Reshaping a minibinder against molybdenum cofactor guanylyltransferase

An arginine, the first of an adjacent pair, projects from a helix of molybdenum cofactor guanylyltransferase from Actinomycetota. In the starting complex, this target residue faces an acidic stretch of an 88-residue helical minibinder. All structures and effects described here come from computation rather than experiment.

Target sequence: MNNVTGIILCGGKSRRFKSPKYQAKINEKTLLEIAIETLQGLCDELIVVSKEKLDIQAKNIIEKDSDYHPLIGITEGLKASSNDANLVVACDMPFVSKKVLAPLLKSKADISIYRYKGKAEPLLGMYRKSCLQNIADFKDKRIIDIIEECDYQYIDEENDNLAFMNINTKEDLDEARKIAGDNPEILSN

Starting binder: MSYIEELREEFEDFAEDLIALADRGPSEEEFEEEFEEIAENNGKEGNWLKELLDKEERKKASKMPPKELLELLEEKFEEYIEEVKENQ

Each variant is built on the best design so far, called the incumbent, and compared with it.

Asp23His changes a residue in binder helix 1 that rests against target Arg142 and Ile143 and hydrogen bonds to the backbone of Ile143 and Ile144. Modeling suggests that the binder gains affinity. Histidine keeps those contacts and also reaches target His69 and Pro70. Its ring probably fills the space between these target segments better, outweighing contacts lost with target Lys13, Lys119 and Asp140. This variant becomes the incumbent.

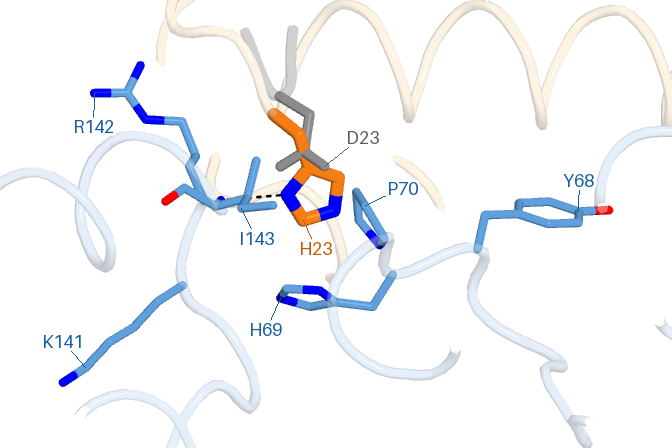
Asp23His near target His69, Pro70 and Ile143, with the old side chain gray, the new one orange and target residues blue. In every panel, a dashed line is a polar contact in that particular model; only those that persist from model to model count as bonds in the text.

Glu9Arg and Asp13Glu alter two helix 1 residues touching target Arg15, with which binder Asp13 forms a salt bridge and a backbone hydrogen bond. With both substitutions, the binder is predicted to bind less tightly. Binder Arg9 only grazes target Ser14, and Glu13 touches Arg15 without either polar link. Poorer charge pairing is a likely cause, though neither substitution can be singled out.

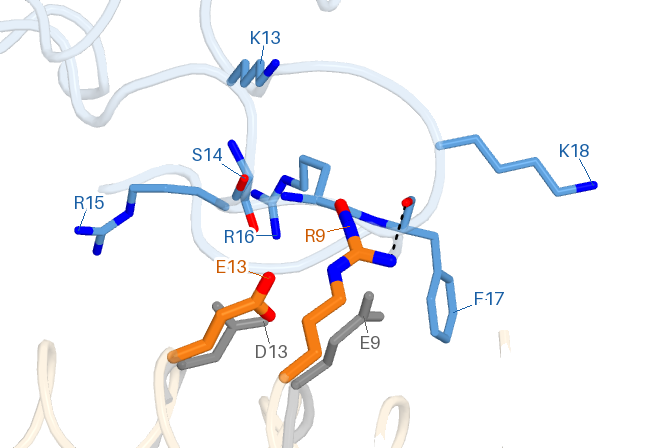
Glu9Arg and Asp13Glu beside target Ser14, Arg15 and Arg16.

Glu9Asp shortens an acidic side chain lying against target Arg15. The modeled variant performs on par with the incumbent, which stays. Aspartate still reaches that arginine, so the extra length seems unnecessary.

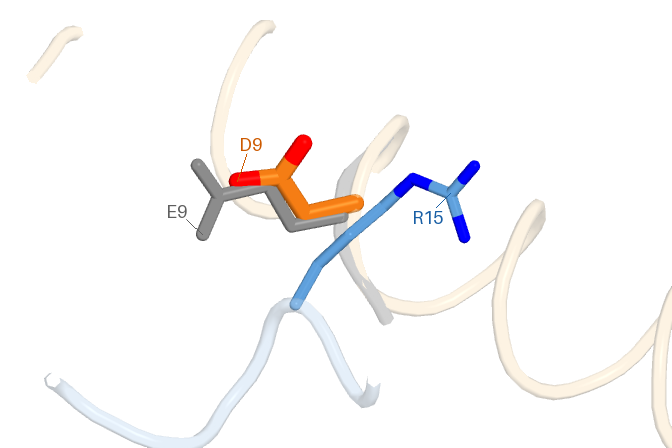
Glu9Asp beside target Arg15.

Asn41Arg replaces a helix 2 residue touching target Thr169, while Glu74Arg replaces a helix 5 residue with no lasting target contact. The computed consequence for complex formation is a gain, and both are carried forward. Binder Arg41 spans target Asn168 and Thr169 despite the nearby positive charge of target Arg16, and binder Arg74 hydrogen bonds to the backbone of target Ser66. Binder Glu12 also trades its salt bridge with target Arg15 for a hydrogen bond to target Tyr68. Arginine's reach may help at either position or both.

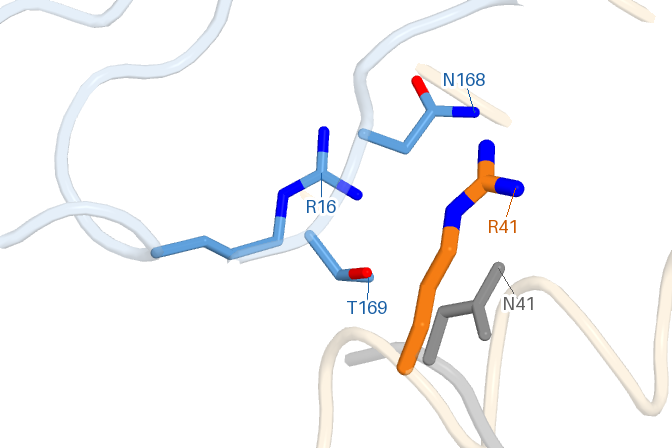
Asn41Arg with target Arg16, Asn168 and Thr169.

Glu12Phe replaces that partner of target Tyr68, and Leu70His replaces a helix 5 leucine resting on target Asp67 and Tyr68. The variant underperforms the incumbent in the model. Binder Phe12 lies against target Arg15, His70 makes no persistent contact, and polar links to target Lys51 and Ser66 disappear. Either substitution could loosen the hold on the target's Tyr68 loop.

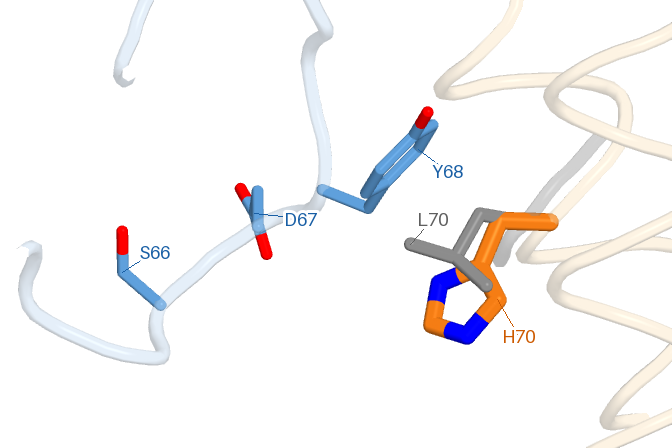
Leu70His with target Ser66, Asp67 and Tyr68.

Glu9Ser and Glu12Lys replace the acids contacting target Arg15 and Tyr68, respectively. Modeling suggests a loss of affinity. Binder Ser9 scarcely reaches Arg15, while Lys12 lies against it and no longer bonds to Tyr68. Removing negative charge and adding positive charge beside an arginine is plausibly unfavorable.

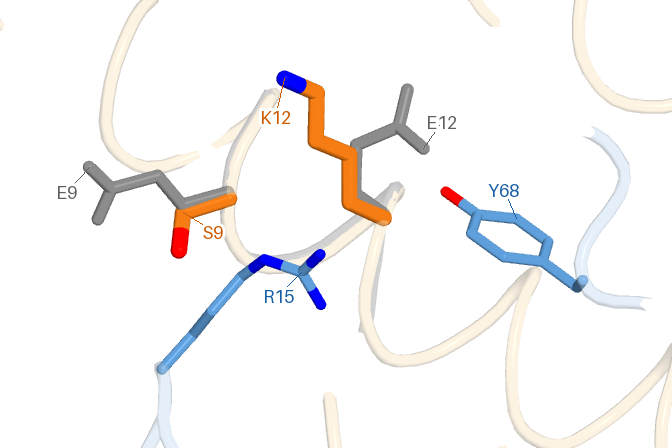
Glu9Ser and Glu12Lys with target Arg15 and Tyr68.

Glu12Asn again changes the partner of target Tyr68, and Arg41Lys changes the residue spanning target Asn168 and Thr169. With this pair, predicted binding is far weaker. Binder Asn12 only brushes target Arg15 and Tyr68. Binder Lys41 keeps Thr169 and gains a salt bridge to target Asp172, but loses Asn168. Shorter reach at either position may contribute, although the contacts do not explain so large a drop.

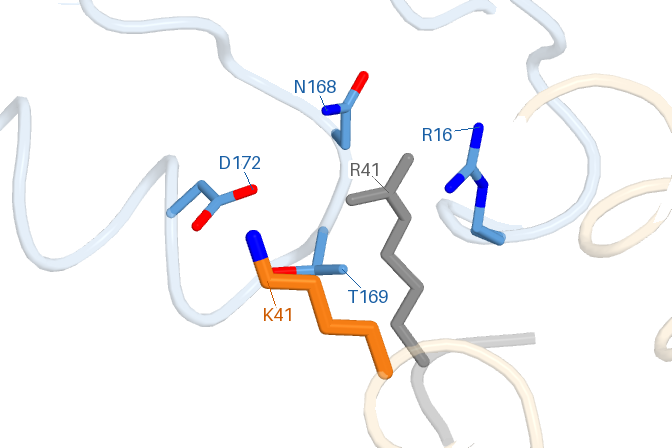
Arg41Lys with target Asn168, Thr169 and Asp172.

Glu30Arg reverses the charge of a helix 2 residue lying against target Lys119. The variant is predicted to perform about as well as the incumbent and is not kept. Arginine still touches the lysine and hydrogen bonds to the backbone of target Gly118, perhaps offsetting the repulsion between like charges.

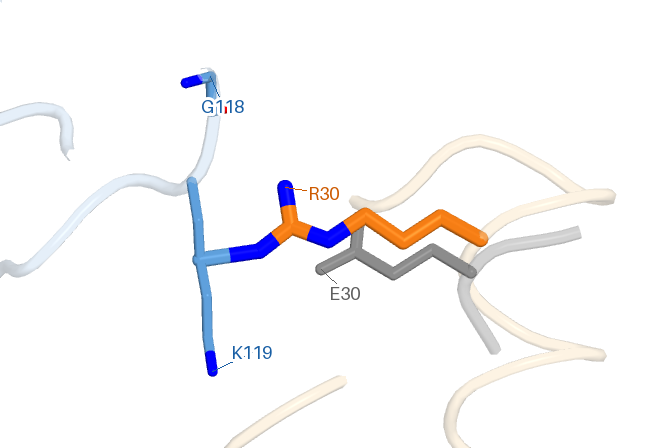
Glu30Arg beside target Gly118 and Lys119.

Asp13Ser replaces a salt bridge partner of target Arg15, while Glu30Asp shortens the side chain touching target Lys119. The calculations show essentially no difference in complex formation, and the incumbent stays. Binder Ser13 only skims target Arg16, and Asp30 hardly reaches Lys119. The original contacts may contribute little, as often happens when water competes for charged groups.

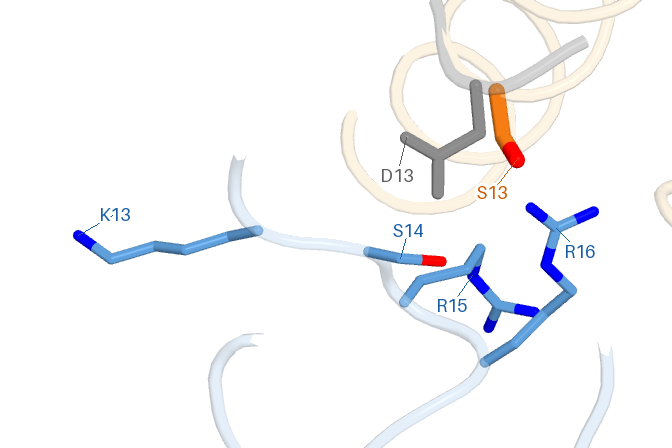
Asp13Ser near target Ser14, Arg15 and Arg16.

His23Thr changes the residue nestled among target His69, Pro70, Arg142 and Ile143, and Lys44Gln changes a binder loop residue with no regular target contact. The variant is predicted to underperform the incumbent. Threonine loses Arg142 but retains the other neighbors, while binder Gln44 grazes target Arg16, whose salt bridge to binder Asp17 disappears. Threonine may fill the site less fully than histidine, though its effect is not isolated.

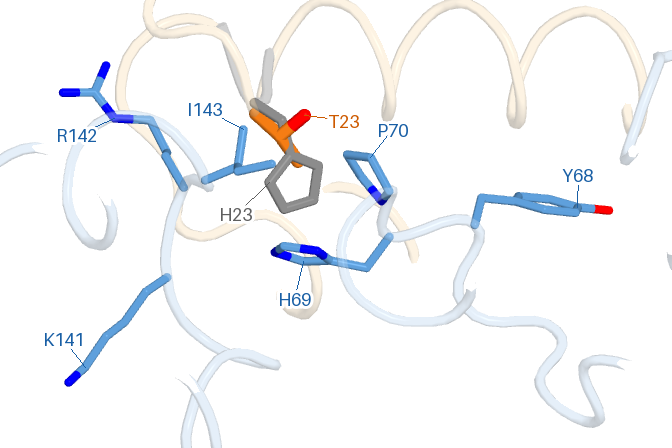
His23Thr among target His69, Pro70, Arg142 and Ile143.

Ala22Arg enlarges a helix 1 residue that just reaches target Arg142, while His23Leu replaces the histidine between target Pro70 and Ile143. Modeling suggests a large loss of affinity. No reliable bound arrangement emerges, so there are no new contacts to interpret and this pair alone cannot show which substitution is responsible.

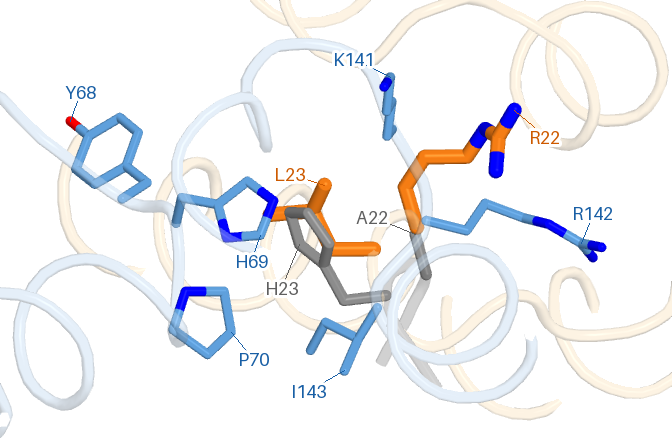
Ala22Arg and His23Leu with target His69, Pro70, Arg142 and Ile143.

Asp13Gln puts a neutral amide in place of an acid paired with target Arg15. The binder is expected to bind about as tightly, and the substitution is not kept. Glutamine lies against target Arg15 and Arg16 without a salt bridge, again suggesting that this position's charge is dispensable.

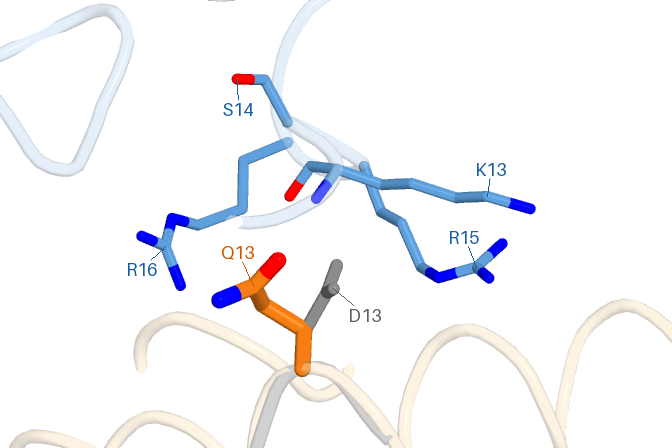
Asp13Gln beside target Arg15 and Arg16.

Leu70Arg introduces a charge where leucine rests on target Asp67 and Tyr68. The modeled variant performs worse than the incumbent. Arginine finds no stable partner, and binder Glu9, Glu12 and Glu16 lose their respective links to target Arg15, Tyr68 and Lys51. Together with the earlier histidine variant, this suggests that a nonpolar side chain here helps seat the binder against the tyrosine.

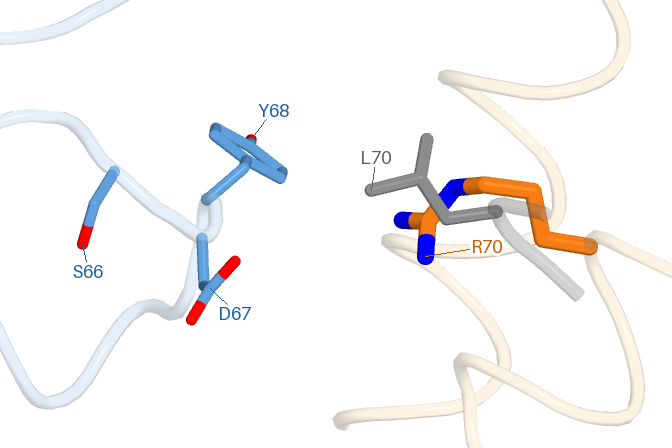
Leu70Arg with target Ser66, Asp67 and Tyr68.

Pro66Leu changes a helix 5 residue touching target Arg142. Predicted complex formation is essentially unchanged, so proline stays. Leucine keeps the contact, and the backbones of binder Ser62 and Met64 gain hydrogen bonds to that arginine. However, binder Leu70 leaves target Asp67 and Tyr68, and binder Glu16 loses its salt bridge to target Lys51, so gains and losses may cancel.

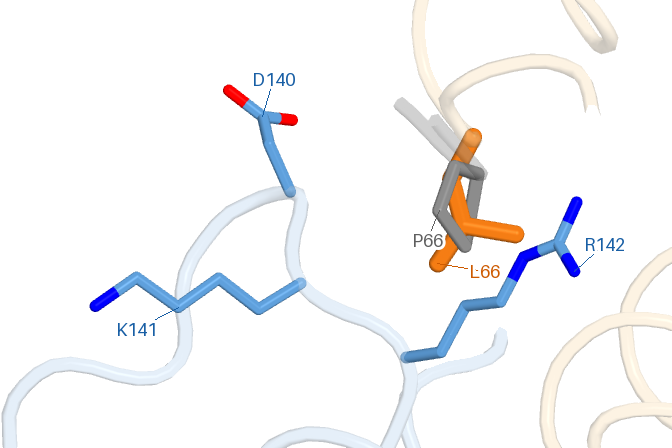
Pro66Leu near target Asp140, Lys141 and Arg142.

His23Leu, now alone, replaces the residue touching target His69, Pro70, Arg142 and Ile143. The variant falls far below the incumbent in the model. Again no dependable bound arrangement is found, so this substitution suffices for a large predicted loss. A branched hydrocarbon may be a poor replacement for a flat, polar ring beside the target's backbone.

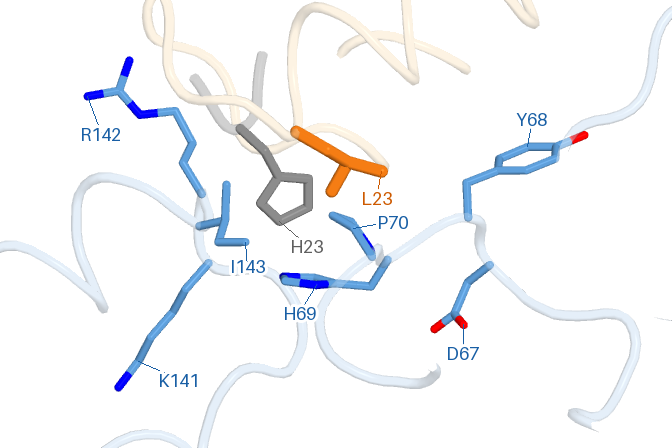
His23Leu with target His69, Pro70, Arg142 and Ile143.

Ala22Leu enlarges the alanine in glancing contact with target Arg142. Modeling suggests that the binder gains affinity, and the variant becomes the incumbent. Leucine settles against the arginine, probably covering the nonpolar part of its side chain. Binder Glu12 also gains contact with target Arg15, binder Glu16 forms a salt bridge with that residue, and binder Pro66 reaches target Lys141.

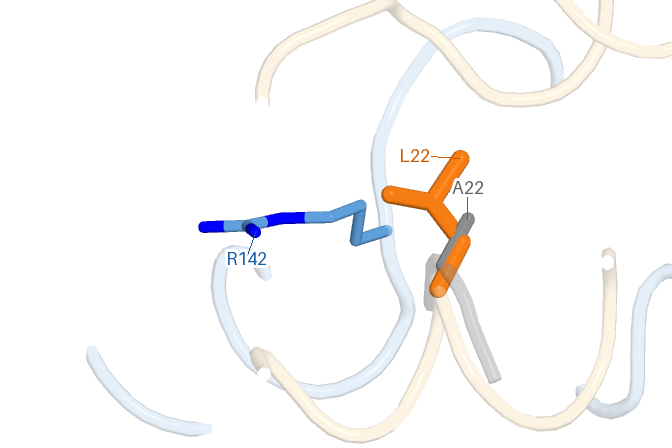
Ala22Leu beside target Arg142.

The best design combines Ala22Leu, Asp23His, Asn41Arg and Glu74Arg. It is predicted to perform far better than the starting binder, and its interface is modeled with confidence.

Final binder: MSYIEELREEFEDFAEDLIALLHRGPSEEEFEEEFEEIAERNGKEGNWLKELLDKEERKKASKMPPKELLELLREKFEEYIEEVKENQ

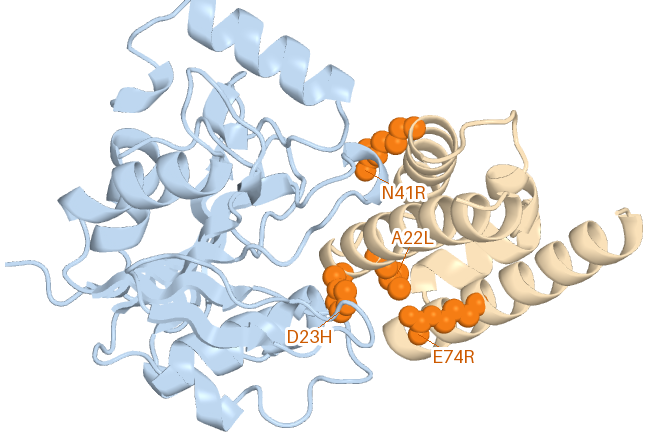
The final complex, with the target pale blue, the binder pale orange and side chains that differ from the start as orange spheres.

Against this target, the predictions favor histidine at binder position 23, bridging target His69 and Pro70 to the Ile143 segment. They also favor leucine at binder position 22 against target Arg142, and at binder position 70 against target Asp67 and Tyr68. Arginines at binder positions 41 and 74, reaching target Asn168, Thr169 and Ser66, are supported only as a pair. An acid at binder position 9 and glutamate at 12 appear to suit target Arg15 and Tyr68, although that evidence comes mostly from paired substitutions.

Binder positions 13, 30 and 66 tolerate some change without predicted benefit. The models argue most strongly against leucine at position 23, and also against exchanging Leu70 for a polar or charged residue or placing positive charge at positions 9 and 12.